Redesigning a nanobody against a STAS-like domain protein

The starting design was a 115-residue nanobody, modelled lying across helices and neighbouring loops of a STAS-like domain-containing protein from Alteromonadales. All structures here were predicted, and every effect on binding is a computational judgment of the modelled interface, not a measurement.

Target: MSEGIMEYKINLAKDFSEFPFGRYKDTDGEFTGEAFREDHLRPILIKIKSEDTLLIDLADVAIGIGSSFLNESFAGAVKKGYIDKESFLKILKIKCDDDLYEKEIKEYIIDATMNKNARS

Starting nanobody: QVQLVESGGALVQPGGSLRLSCAASGFTLKRGVLRWYRQAPGKEREWVAGMIASEGTASYEDSVKGRFTISRDDARNTVYLQMNSLKPEDTAVYYCNVLRGGSYWGQGTQVTVSS

Here is the predicted structure of the unmutated complex.
């Protein structure tokens, strides 16, 4: 089952926005956590295997990345049922100058619970 | 114990149709990501179609869009892949996969499209 291992990559600044901000498209502008989740994360998460990786490169973002953005994008993916938290923690890699964002993102994923349109 | 069992693979003529089934036991298919992959001789396994169980939303590889349809029968705990307008390049072993707290694979079912 190791054939066809993929390494997916997203550079937040280059592929989405140098100035990601806020949570929801309808209240916080264009480059929100909801927008990143729906337009960049979701298409990869629907096909990513447990042996693949998804590298999120945060190094080029011009300003600090807010907690609302990180929570809505990454924890939001778990809450919407796009990926379970165990699988997400296994495949997700964060590239940044320090590991504070990585720790914050992983804490949001761990604390997430699937809601709304998801039934078990 | 979790199991996925594929069935429905066959030899068919180009232009033909097949429906593959993947019966799940040990968990429900109401959560997770439901997928079909395929592996042709000498090639890497590739993603074909997927469905986010909580939404029922389907997505497809470009080469199969309009020809293949992923669907789910909750009562039978089974996921399907309807394959229409089959081409020789669709020849492969087709694998069912579910991502939910881990990755679960079936054993595969052979589809051969040949004149």

Numbering runs sequentially along each chain, without an antibody scheme. In CDR1, Arg35 hydrogen-bonded to the backbone of target Leu45, Ile46 and Ile48, while Val33 rested on target Ile46 and Arg31 on Met114. Framework Tyr37, Trp47 and Trp105 lay against target Lys47 and Lys49. CDR2 faced the target's Arg42, Ile46, Lys80 and Tyr82, and CDR3 met its Ile83, Asp84 and Ser87. Each trial was compared with the parent sequence, the best design up to that point.

Trial 1. G101P, in CDR3, was predicted to impair binding. Gly101 had made a backbone hydrogen bond to target Asp84, and the proline variant could not be placed reliably on the target. Proline lacks an amide hydrogen and restricts the backbone, either of which could have disturbed that contact.

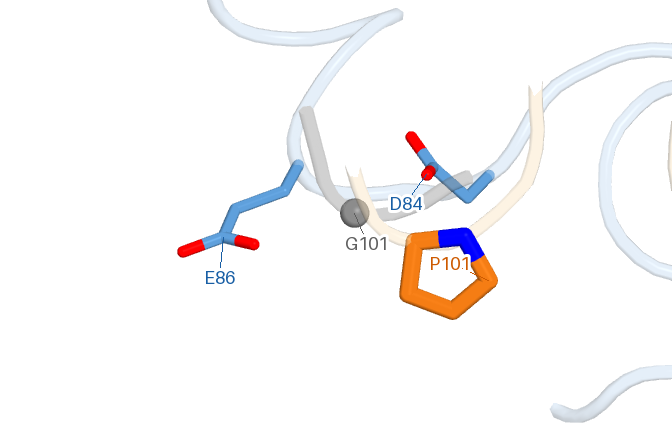
G101P near target Asp84 and Glu86, with the old residue in gray, the new in orange and target residues in blue. The close-ups each come from a single predicted structure, whose polar contacts are dashed; the discussion ignores those that don't recur across predictions.

Trial 2. M51R in CDR2 and R100Y in CDR3 together underperformed in silico. Met51 had only grazed target Ile46, and Arg100 target Asp84, yet the variant's position became uncertain. Such light contacts do not explain the result, and neither change can be singled out.

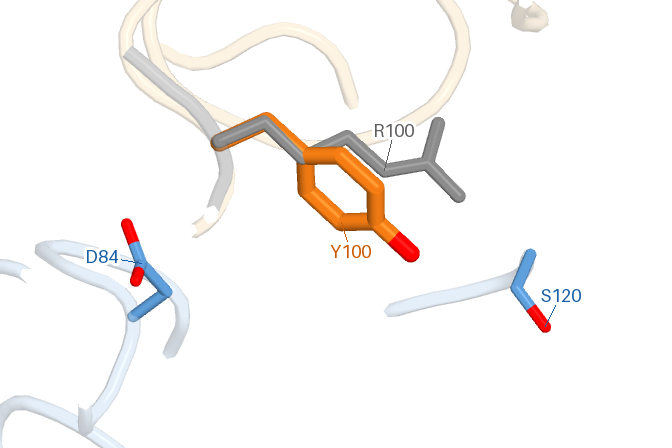
R100Y overlaid on the parent's pose, with target Asp84 and Ser120.

Trial 3. T57S, in CDR2, was predicted to improve binding. Threonine had merely brushed target Arg42, whereas serine hydrogen-bonded to it; elsewhere, framework Glu44 lost contact with target Gly4. Shedding the methyl group probably let the hydroxyl turn toward the arginine. The variant became the parent sequence.

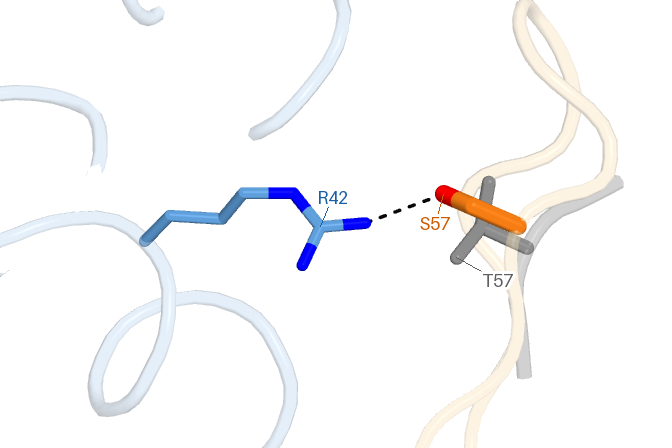
T57S beside target Arg42.

Trial 4. R31K, in CDR1, left predicted binding about the same. Lysine lay against target Met114 as arginine had, suggesting that either long side chain could supply this contact. The parent sequence kept Arg31.

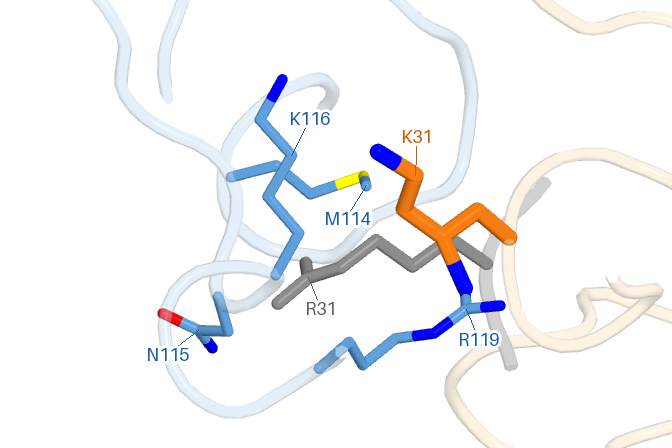
R31K with target Met114, Asn115, Lys116 and Arg119.

Trial 5. A53P, in CDR2, was predicted to diminish binding sharply. Ala53 had no consistent contact with the target, but with proline the complex no longer took a dependable arrangement. The ring may have distorted the loop that presented binder Ile52, Ser54 and Glu55.

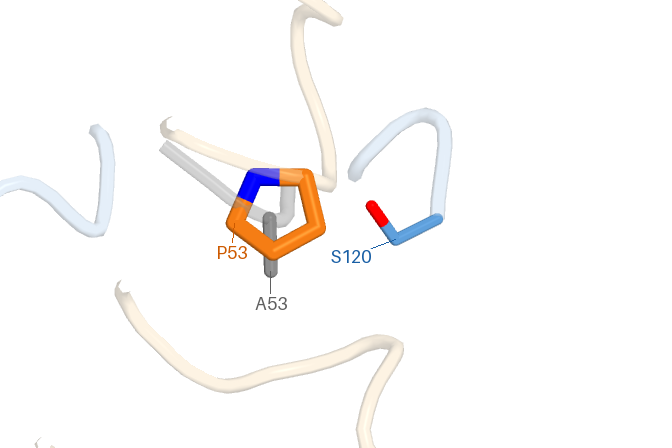
A53P overlaid on the parent's pose, with target Ser120.

Trial 6. With S59G, also in CDR2, the design underperformed badly in silico. Ser59 had sat at the fringe of target Arg42 and Ile46, and the glycine variant had no trustworthy placement. The lost contacts seem too slight to account for this; glycine may have loosened the local backbone.

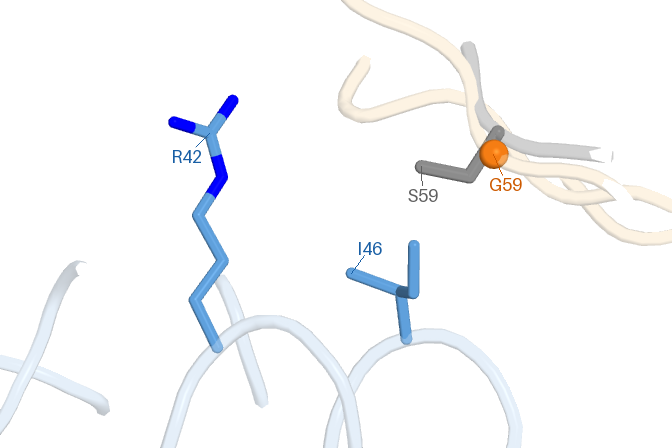
S59G with target Arg42 and Ile46.

Trial 7. R100K, in CDR3, outperformed the parent sequence in silico and was carried forward. Arginine had skimmed target Asp84, and lysine, keeping the positive charge, skimmed both Asp84 and Ser87. Elsewhere, binder Val33 met target Tyr82, Ile52 leaned on target Arg42, and framework Gln39 hydrogen-bonded to the backbone of target Ser2. The gain may have come from a small resettling of the interface, since the lysine itself did little.

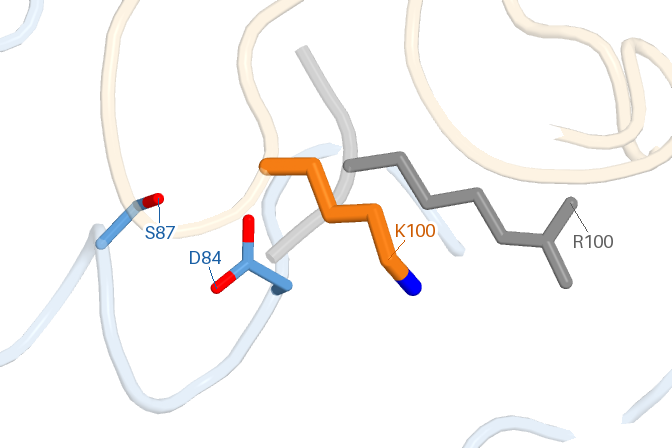
R100K with target Asp84 and Ser87.

Trial 8. Combining S54L in CDR2 with S103T in CDR3 was predicted to boost binding. Leucine gave up serine's hydrogen bond to the backbone of target Lys80 and lay against that residue instead, a plausible fit given lysine's long hydrocarbon stem. Thr103 kept serine's backbone-mediated hydrogen bonding with target Ser50 and added a bond to its side chain. Binder Glu55 gained a salt bridge to target Lys80 and Ser59 a hydrogen bond to target Arg42, while the Val33, Gln39 and Ile52 contacts gained in trial 7 disappeared. Both changes entered the parent sequence, their separate contributions unknown.

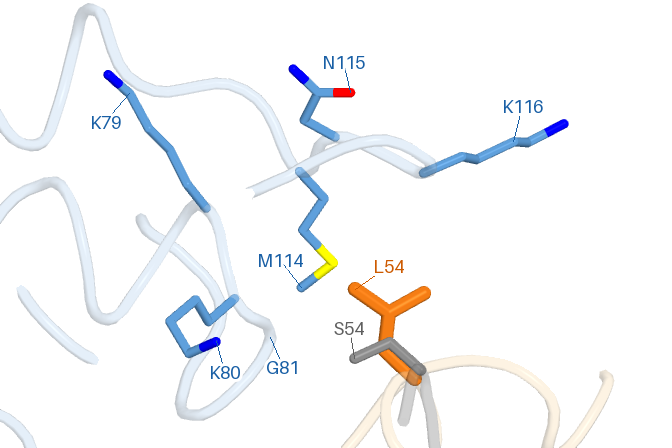
S54L with target Lys79, Lys80, Gly81, Met114, Asn115 and Lys116.

Trial 9. I52V in CDR2, paired with G102A in CDR3, made no appreciable difference in silico. The shorter valine kept contact with target Tyr82 but exchanged Ile46 for Gly81. Ala102, like glycine, only brushed target Ser50 and Ser87, and now Lys90 as well. Binder Val33 reached target Tyr82 and Leu99 reached target Ile48, so the packing seems to have been redistributed without net benefit. Neither change was kept.

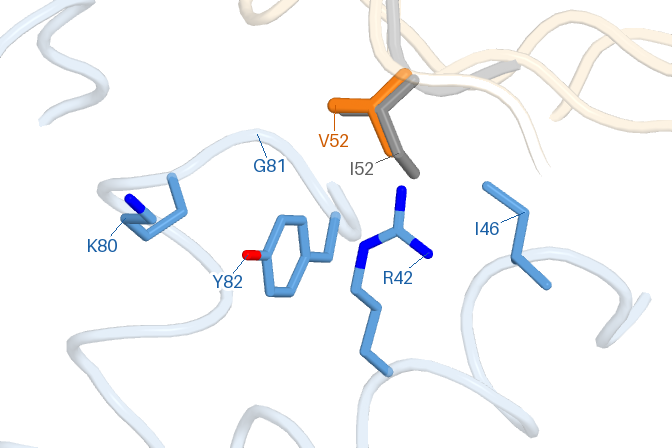
I52V with target Arg42, Ile46, Lys80, Gly81 and Tyr82.

Trial 10. For G102N alone, predicted binding was essentially unchanged. Where glycine had grazed target Ser50 and Ser87, asparagine hydrogen-bonded to target Lys90, as did the backbone of binder Gly101. Binder Ile52 also regained contact with target Arg42, and Glu55 formed a salt bridge to it. Bonds to a flexible, probably exposed lysine may offer little over bonds to water. Gly102 stayed.

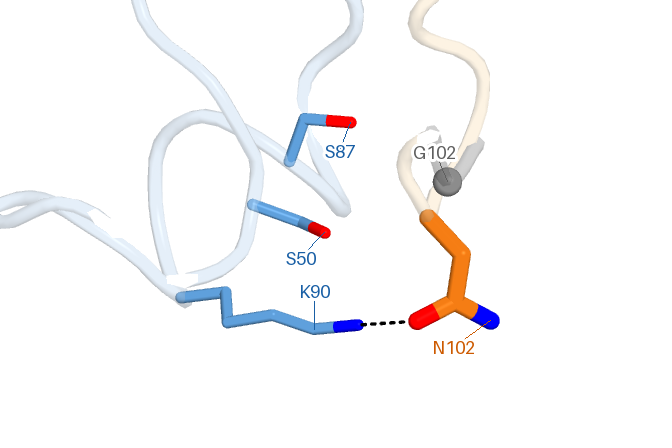
G102N with target Ser50, Ser87 and Lys90.

Trial 11. S57E, in CDR2, was predicted to impair binding. Glutamate replaced serine's hydrogen bond to target Arg42 with a salt bridge, but nearby binder Glu55 lost both its hydrogen bond and its packing with target Tyr82. A longer, acidic side chain may have crowded or repelled Glu55. Since serine had also beaten threonine, small size seemed to matter more here than complementary charge.

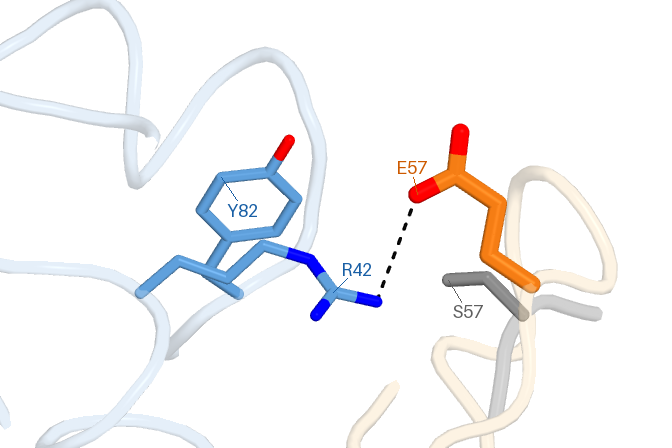
S57E with target Arg42 and Tyr82.

Trial 12. The combination of R35S in CDR1 and G101D in CDR3 underperformed by a wide margin in silico. Arg35 had bonded to the backbone of target Leu45, Ile46 and Ile48 and rested against Lys47, while Gly101 had bonded to target Asp84. The variant found no reliable seat. Serine was probably too short to replace arginine, and aspartate could have been repelled by Asp84, but this trial could not separate the two.

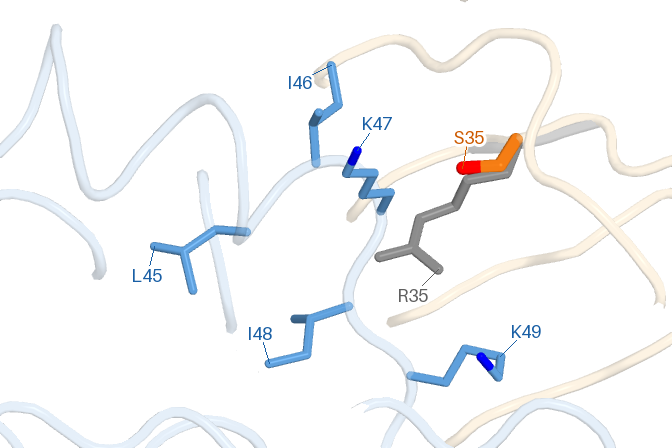
R35S overlaid on the parent's pose, with target Leu45 through Lys49.

Trial 13. G102S, in CDR3, neither outperformed nor underperformed the parent sequence in silico, and was not kept. Serine added a light touch on target Lys90 to glycine's on Ser50 and Ser87, and the extra contacts of binder Ile52, Glu55 and Gly101 from trial 10 reappeared. This position appeared to tolerate small residues without rewarding them.

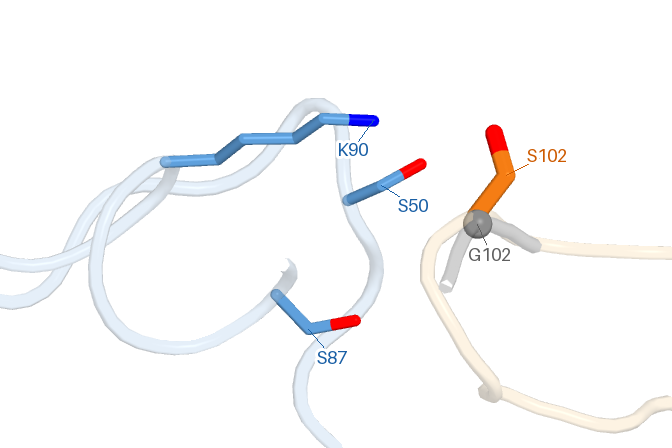
G102S with target Ser50, Ser87 and Lys90.

Trial 14. R35Q, in CDR1, was predicted to impair binding severely. Without arginine's bonds to the backbone of target Leu45, Ile46 and Ile48, the nanobody's placement was again uncertain, this time from a single change. Those residues lie where a target helix ends, and arginine's long, positive side chain is well suited to capping the free carbonyls at such a site. Glutamine, shorter and neutral, apparently could not substitute.

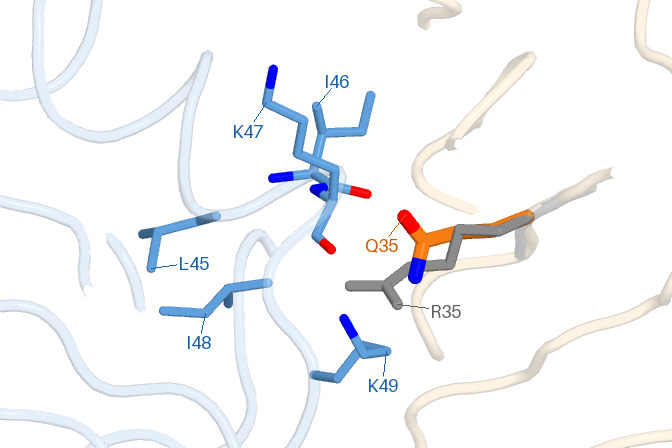
R35Q overlaid on the parent's pose, with target Leu45 through Lys49.

Trial 15. Together, A53G and A58T in CDR2 were predicted to improve binding, and both joined the parent sequence. Gly53, like alanine, made no persistent target contact, and Thr58 added only a glancing contact with target Ile46 to alanine's with Arg42. Binder Leu54 gained contact with target Asn115, Ser59 lost its hydrogen bond to target Arg42, and framework Glu44 came up against the like-charged target Glu3. These contacts give no clear explanation. A better loop shape is possible, given the earlier sensitivity to proline at 53, but neither change was tested alone.

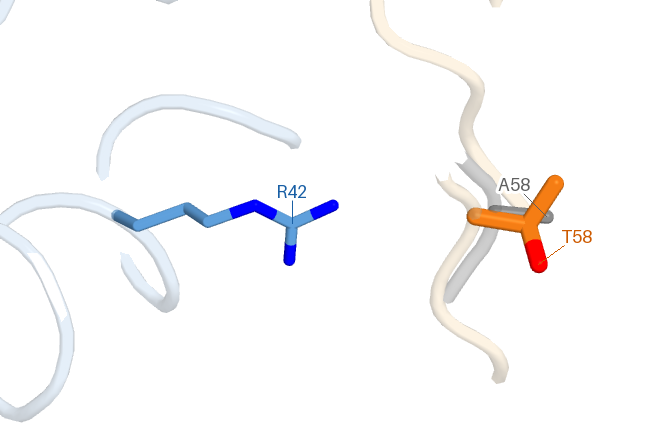
A58T beside target Arg42.

Trial 16. S59K, in CDR2, underperformed in silico. Serine had rested on target Ile46; lysine kept that contact and extended to Pro43, while binder Glu44 parted from target Glu3. A positive charge near target Arg42 may have outweighed the extra packing. Ser59, favored over both glycine and lysine, remained.

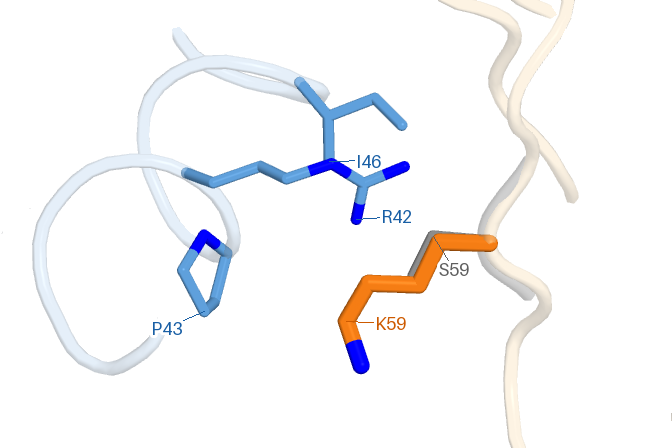
S59K with target Arg42, Pro43 and Ile46.

The best design was that of trial 15, carrying A53G, S54L, T57S, A58T, R100K and S103T. It far outperformed the starting nanobody in silico, with a confidently predicted interface.

Final nanobody: QVQLVESGGALVQPGGSLRLSCAASGFTLKRGVLRWYRQAPGKEREWVAGMIGLEGSTSYEDSVKGRFTISRDDARNTVYLQMNSLKPEDTAVYYCNVLKGGTYWGQGTQVTVSS

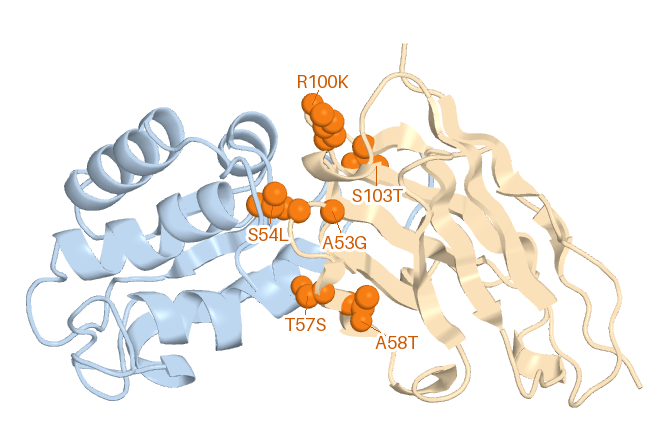
The final complex, target in pale blue and nanobody in pale orange, with side chains that differ from the start as orange spheres.

Against this target, the predictions favor keeping binder Arg35 on the backbone of target Leu45, Ile46 and Ile48. Around it, aromatic Tyr37, Trp47 and Trp105 covered target Lys47 and Lys49, and hydrophobic Val33, Ile52 and Leu99 covered target Ile46, Tyr82 and Ile83, though of these only Ile52 was varied. In CDR2, they favor small hydroxyl side chains at 57 and 59, near target Arg42 and Ile46, with Glu55 left against target Lys80 and Tyr82. In CDR3, they favor lysine at 100 and glycine at 101, beside target Asp84. Leu54 against target Lys80 and Thr103 bonded to target Ser50 were supported only as a pair, as were Gly53 and Thr58. Positions 31 and 102 tolerated the modest changes tried. The predictions argue against shortening Arg35 and against proline at 53 or 101, glutamate at 57, and glycine or lysine at 59, even where a substitution adds a salt bridge or extra packing.